# Engineering an antibody Fv against an acyl carrier protein

The target is an acyl carrier protein from Myxococcia.

Target sequence: MTDIKIKLAIEFSIAESDLEDGLAEYDELSVDSLIRQILDKSIAVDDIACTIVEGPNNLEEVDELRTASAAG

Starting Fv, with heavy and light chains each numbered sequentially: VH: QVQLVQSGAEVKKPGASVKVSCKASGYTFTKRIIHWVRQAPGQGLEYMGWIRPKSGETNYAQKFQGRVTMTRDTSISTVYMEVRRLRSDDTAVYYCATRERPNYVWGQGTLVTVSS VL: DIVMTQSPSSLSASVGDRVTITCRASQNIYKDLHWYQHEPGKAPKLLIYAASNLAGGVTSRFSGSGSGTDFTLTISTLQPEDFATYYCLQSKSDPRTFGGGTKVDIK

Folding the sequences together gives this model.
Amino acid sequence: MTDIKIKLAIEFSIAESDLEDGLAEYDELSVDSLIRQILDKSIAVDDIACTIVEGPNNLEEVDELRTASAAG
Amino acid sequence: QVQLVQSGAEVKKPGASVKVSCKASGYTFTKRIIHWVRQAPGQGLEYMGWIRPKSGETNYAQKFQGRVTMTRDTSISTVYMEVRRLRSDDTAVYYCATRERPNYVWGQGTLVTVSS
Amino acid sequence: DIVMTQSPSSLSASVGDRVTITCRASQNIYKDLHWYQHEPGKAPKLLIYAASNLAGGVTSRFSGSGSGTDFTLTISTLQPEDFATYYCLQSKSDPRTFGGGTKVDIK
């Protein structure tokens, strides 16, 4: 019997301050790691791979987007 | 400015307990996880565990499970770390730490000496 | 607990040398591997996070690579201020665990 593989795409918008708070509460340095940790605690699955499809993956990338928008 | 201030050095005998405090200031206490790390003389860094001040949830390294208890008092923005049944190899400097981008803020350290 | 095996445990190198430090995890940790610099008497300093991202304020002489179980920290041109002990730390699974450290002595 082969394991069942499920791929799911999730899209959300979040205020920068809420993202910063979430990262700090778990001391996660990237969005994909934060989501994986939250899901690991909520779902009875041993390993969950998370990747960013679109958008920033960390606060440094958020800072870069903000700087580029202000300049542009 | 984010700051973590720890209680002072302690000398204990084997079998006793020690409770180290870590008082936070300069940020919203409940929004950041607090880590505990120790370093024995001549040794590397050893991760002990963490506490989430908002919920009180904790996690301990296996080596410390059953001997360590972390608690917090949100009214005074303080976390506590207690080690029970102390042994001589628990002699170390104990640190609390929290994230403050781009780095971390660490407490000044608390030397706990366990000797007969 | 995930065991982090760091090598070498110590090394001596000259200013200008390229230095490579490795860290191996006992199981897949994706890219949840961070590198710290620790000087005696000072707090540890984050150098690289999530395997390859340079932390803010850190010189580009430091770089990190790897994923899964094998990770590398590289110092491209060793400087006198790089005398320190370096640690990897995994944050994929609780509890977080440090590698054993690599002490870098500069001749």

All structures here, and all verdicts on whether a substitution helps, harms or maintains binding, are computed rather than measured.

## Heavy position 99 in CDR-H3

The first variant, heavy R99P, is predicted to impair binding. In the starting design, which serves as the reference, this arginine forms a salt bridge with target D27 and lies against both D27 and L29. Proline has neither the charge nor the reach for this role, and it also restricts the backbone. Any of these could matter, but the variant cannot be placed reliably on the target, so its contacts are unknown.

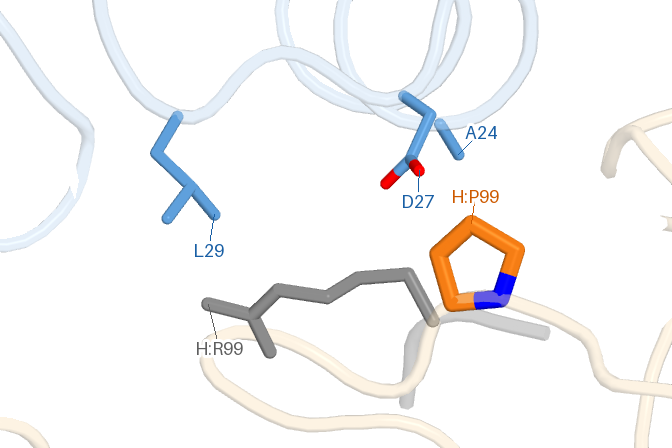
Heavy R99P near target A24, D27 and L29, with the old side chain in gray, the new one in orange and target residues in blue. Dashes in these pictures mark polar contacts in a single prediction; the text goes by what most predictions agree on, which may be fewer bonds.

Heavy R99K also makes the Fv less likely to bind, by the model. Lysine keeps the positive charge and could in principle pair with target D27, yet no dependable binding arrangement emerges. Charge alone therefore seems insufficient. The site may need arginine's flat guanidinium group, which reaches farther and donates hydrogen bonds across a wider span.

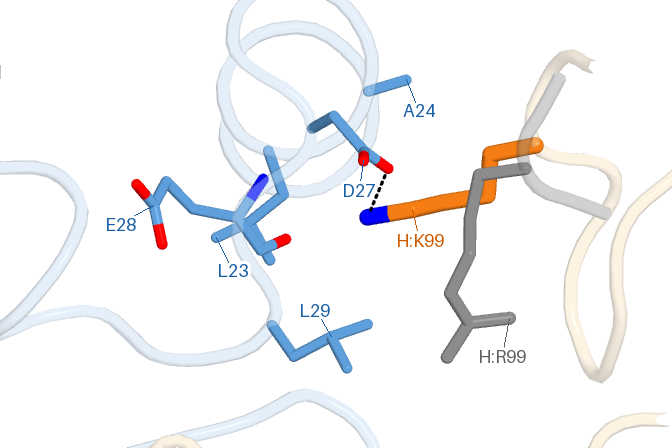
Heavy R99K with target L23, A24, D27, E28 and L29.

Combining heavy R99K with light Y30I gives a predicted loss. The tyrosine, in CDR-L1, rests against target R36 and A49 in the reference, while the isoleucine's contacts are unknown because the modelled complex is uncertain. Since heavy R99K is unfavorable alone, this variant says little about light position 30. The starting design remains the reference.

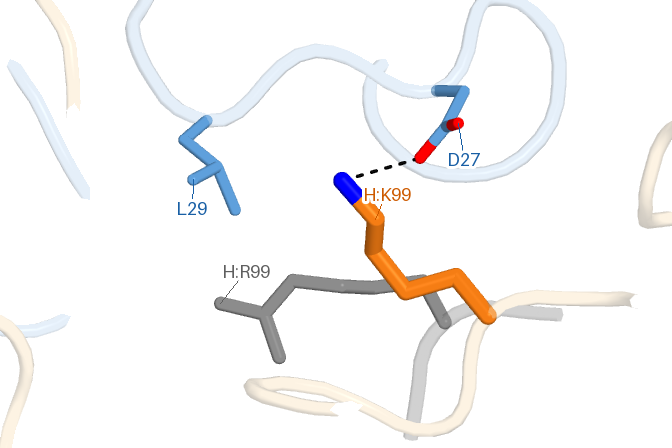
Heavy R99K beside target D27 and L29.

## CDR-L3 and CDR-H2

Light K92R leaves predicted binding about the same. Either residue at this CDR-L3 position hydrogen-bonds to target R36 through its backbone. Arginine gives up the salt bridge to target D47, bonds instead to the backbone of target I48, and leans on target R36, bringing like charges together. Some heavy-chain contacts shift as well, with heavy R101 losing its salt bridge to target E60. The exchanges appear to cancel, and the substitution is not kept.

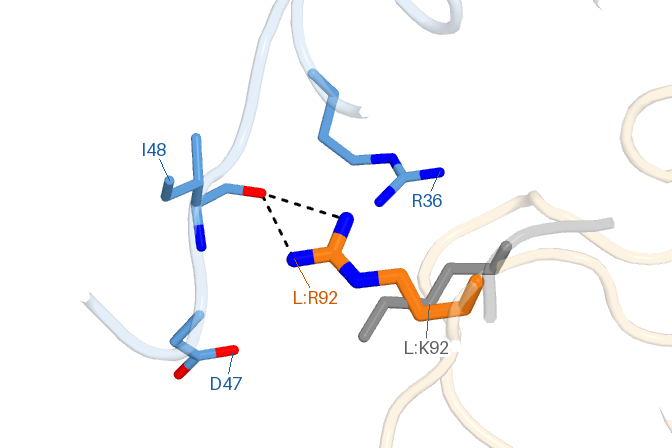
Light K92R with target R36, D47 and I48.

Heavy R52Y is predicted to improve binding. The CDR-H2 arginine contacts target Y26 and hydrogen-bonds to target Q37 and the E25 backbone, but it also sits near the positive charge of target K41. Tyrosine lies against target E25 and Y26 and hydrogen-bonds to E25. Nearby, heavy R32 meets target A24 and heavy W50 meets target Y26, while the backbone hydrogen bond of heavy I33 moves from target A24 to E25. A neutral ring plausibly helps by covering this surface without repelling the target lysine. This variant becomes the reference.

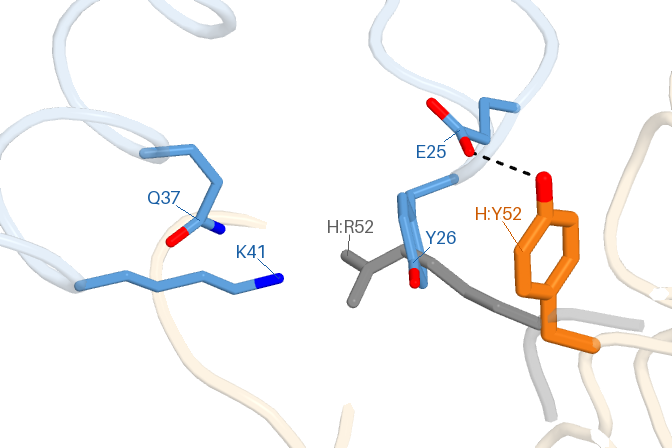
Heavy R52Y among target E25, Y26, Q37 and K41.

## The residues around target D27

Heavy R99N brings a large predicted loss. Asparagine can make hydrogen bonds, but it is neutral and short, so it cannot replace the salt bridge to target D27 and may not reach target L29. The model finds no convincing placement for the Fv, leaving this explanation an inference, though one consistent with the proline and lysine results.

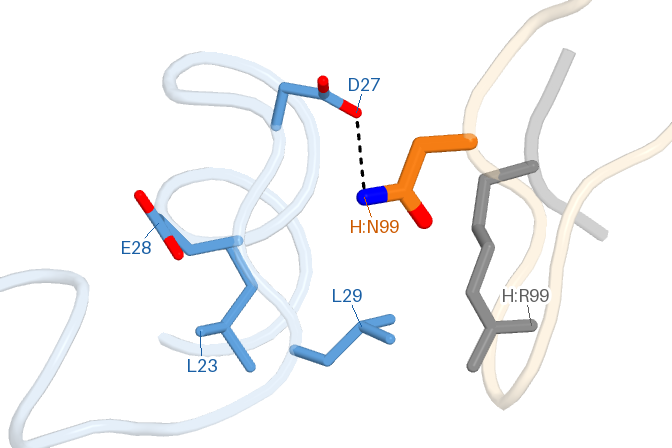
Heavy R99N with target L23, D27, E28 and L29.

With heavy Y104L and light A50N together, the Fv is about as likely to bind as the reference, by the model. The CDR-H3 tyrosine touches target D27 and hydrogen-bonds to it, whereas leucine makes no lasting target contact. In CDR-L2, asparagine turns alanine's glancing contact with target S30 into a hydrogen bond. The new bond may offset the lost one, or both positions may simply be tolerant. Neither substitution is carried forward.

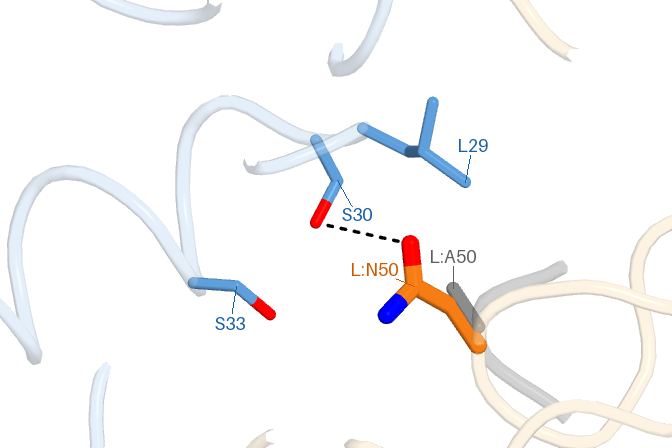
Light A50N beside target L29, S30 and S33.

The pair heavy H35Y and heavy Y52M is predicted to impair binding severely. In the reference, the CDR-H1 histidine hydrogen-bonds to target D27, and heavy Y52 covers target E25 and Y26. A larger ring at position 35 might crowd the aspartate, and methionine at 52 lacks tyrosine's ring and hydroxyl. The variant yields no trustworthy complex, and the loss cannot be assigned to either substitution alone.

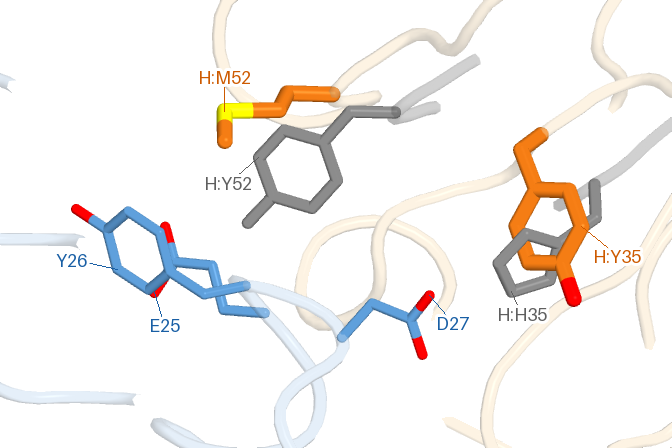
Heavy H35Y and Y52M with target E25, Y26 and D27.

Heavy I33W with light A55L produces a predicted gain. Like isoleucine, the CDR-H1 tryptophan sits against target Y26 and D27 and has a hydrogen bond to the E25 backbone, but it offers a broader, aromatic surface. The CDR-L2 leucine just grazes target E60, where alanine has no steady contact. Elsewhere, heavy R99 now meets target L23 and A24 and bonds to the E28 backbone, while heavy Y52 loses its hydrogen bond to target E25. Tryptophan is the more closely engaged of the new residues, but neither is tested alone, so the gain belongs to the pair. Both enter the reference.

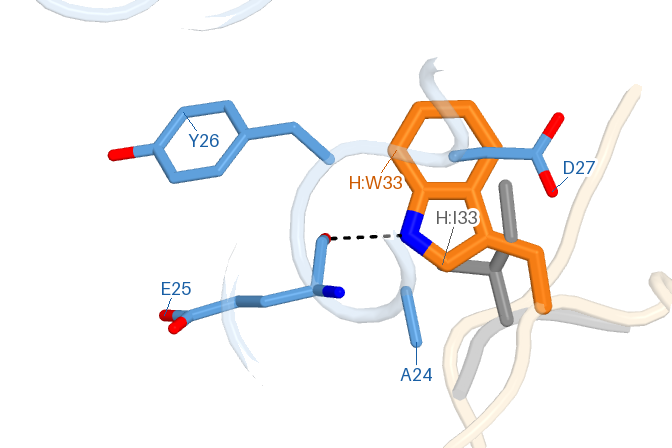
Heavy I33W with target A24, E25, Y26 and D27.

## CDR-L1 and the target loop at D47

Light Y30F with light L55D causes no appreciable change in predicted binding. In the current reference, light Y30 lies against target R36, I48 and A49 and hydrogen-bonds to D47 and the I48 backbone. Phenylalanine loses those bonds but stays in contact with the same residues. Aspartate at light 55 gives up leucine's faint contact with target E60. The tyrosine hydroxyl thus appears dispensable, at least in this combination. The reference is unchanged.

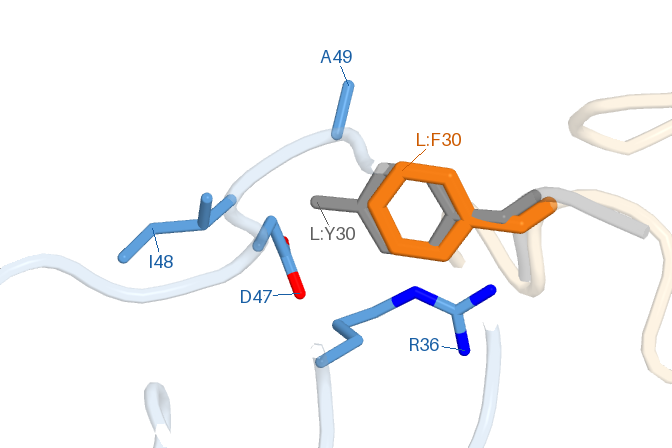
Light Y30F with target R36, D47, I48 and A49.

Light Y30G makes the Fv far less likely to bind, by the model. Glycine has no side chain and keeps no stable contact with the patch formed by target R36 and D47 to A49. Farther away, heavy R101 loses a salt bridge to target E20. Set beside the phenylalanine variant, this suggests that the ring's surface matters more than the hydroxyl, although glycine may also loosen the loop.

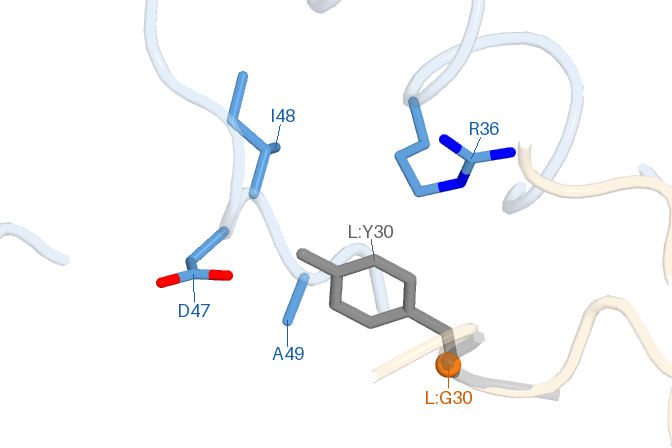
Light Y30G with target R36, D47, I48 and A49.

## The surface from target E25 to L29 and N58 to E60

Light Y49K is predicted to impair binding. Although it is a framework residue, the tyrosine contacts target L29, N58 and E60 and hydrogen-bonds to E60. Lysine still reaches L29 and forms a salt bridge with E60, but the N58 contact disappears, as does a hydrogen bond from the backbone of light G56 to target E60. Burying charges costs favorable interactions with water, and here the new ion pair apparently fails to repay the loss of the ring.

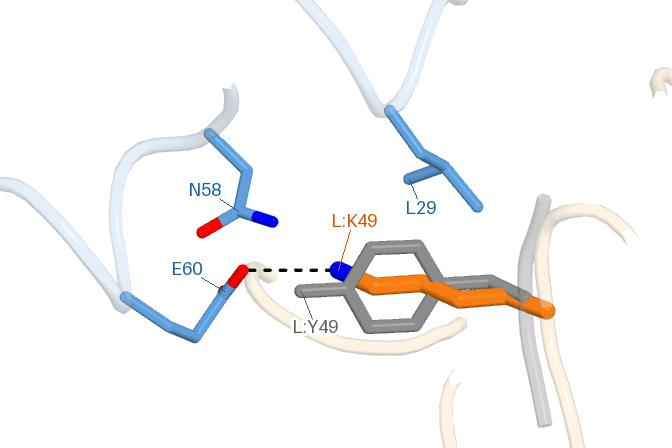
Light Y49K near target L29, N58 and E60.

A large predicted loss follows from heavy W33Y with heavy R99G. Tyrosine offers a smaller ring where tryptophan covers target Y26 and D27. Glycine removes the side chain of the residue that meets target L23, A24 and the E28 backbone. The resulting complex is too uncertain to show new contacts. Earlier results at heavy 99 make glycine the natural suspect, but the tyrosine may contribute too.

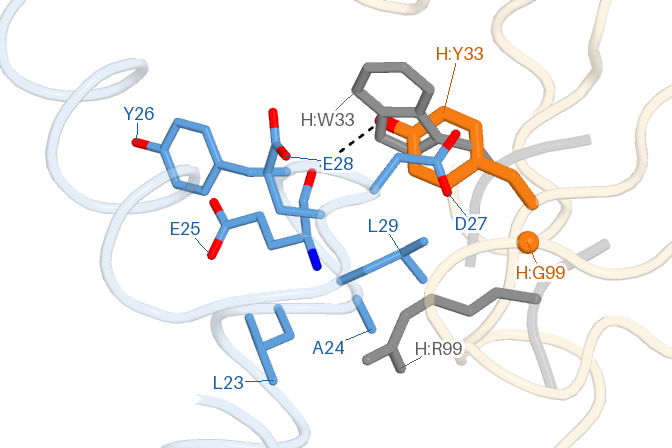
Heavy W33Y and R99G along target residues L23 to L29.

The variant with light Y49S and light A50I is less likely to bind, by the model. Serine only brushes target L29 and loses tyrosine's contacts with target N58 and E60, while isoleucine settles against target L29 and S30. One reading, consistent with light Y49K, is that added bulk next door cannot replace a ring spanning these two target segments. The isoleucine's own effect is not isolated, and neither substitution is kept.

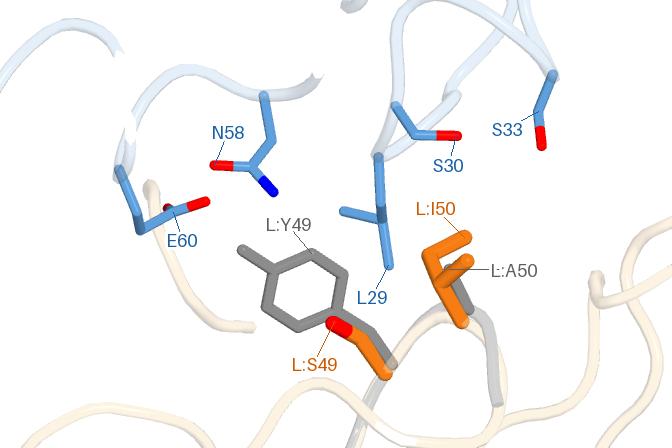
Light Y49S and A50I with target L29, S30, S33, N58 and E60.

Heavy P102Q is predicted to improve binding greatly. The CDR-H3 proline simply rests against target E60. Glutamine keeps that contact, extends it to target L59, and hydrogen-bonds to the backbones of target L29 and L59. Heavy R99 also regains contact with target L29, although light S91 loses a backbone hydrogen bond to target Q37. The likely advantage is that glutamine's long, polar side chain ties the loop to segments far apart in the target sequence; release of proline's backbone constraint may help too. This variant becomes the reference.

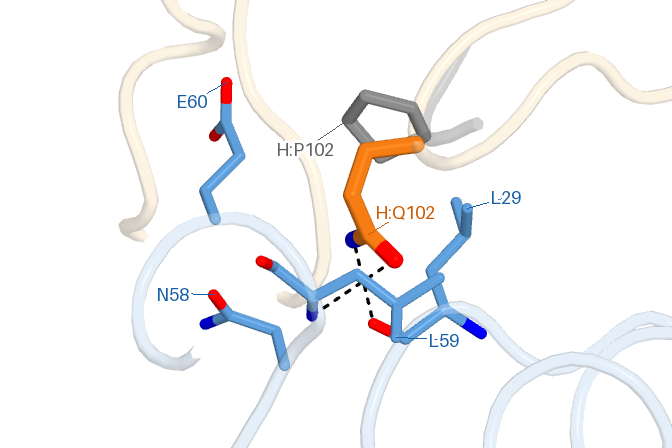
Heavy P102Q with target L29, N58, L59 and E60.

## The interface as a whole

The best design overall carries heavy I33W, R52Y and P102Q together with light A55L. By the model, it is far more likely to bind than the starting Fv, and its interface is predicted with confidence.

Final sequences: VH: QVQLVQSGAEVKKPGASVKVSCKASGYTFTKRWIHWVRQAPGQGLEYMGWIYPKSGETNYAQKFQGRVTMTRDTSISTVYMEVRRLRSDDTAVYYCATRERQNYVWGQGTLVTVSS VL: DIVMTQSPSSLSASVGDRVTITCRASQNIYKDLHWYQHEPGKAPKLLIYAASNLLGGVTSRFSGSGSGTDFTLTISTLQPEDFATYYCLQSKSDPRTFGGGTKVDIK

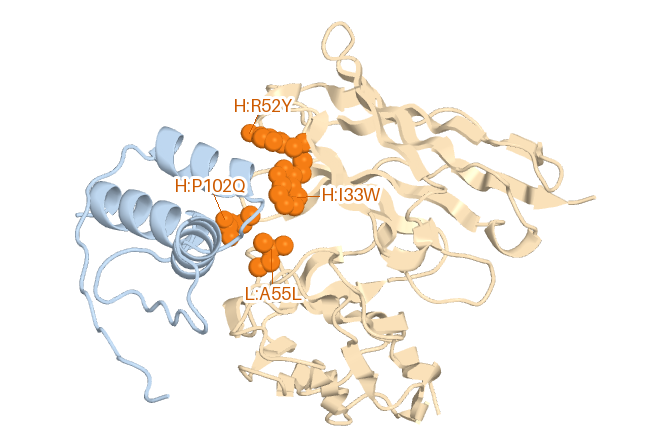
The whole final complex, with the target in pale blue, the Fv in pale orange and side chains that differ from the start as orange spheres.

The predictions favor a binder that surrounds the target stretch from E25 to L29. Heavy H35, heavy Y104 and light R96 hydrogen-bond to target D27, with light R96 also supplying a salt bridge. Aromatic side chains suit the neighboring surface: tyrosine at heavy 52 and tryptophan at heavy 33, the latter supported only in combination with light L55. Heavy 99 calls for arginine, which in the final design contacts target L23, L29 and the E28 backbone.

Toward target N58 to E60, the predictions favor glutamine at heavy 102 for its bonds to the target backbone, and tyrosine at light 49 for its broad contact. Nearby, heavy R101 pairs with target E16, E20 and D63, although no variant tests it. Beside target R36, which forms a salt bridge with light D32, an aromatic ring is preferred at light 30, and either tyrosine or phenylalanine appears to serve.

The changes to avoid, on these predictions, are replacing heavy R99, stripping the ring from light 30 or 49, and combining heavy H35Y with Y52M. Although the target is acidic, positive charge alone is a poor guide: the favored side chains are those whose shape and hydrogen bonding match the local surface.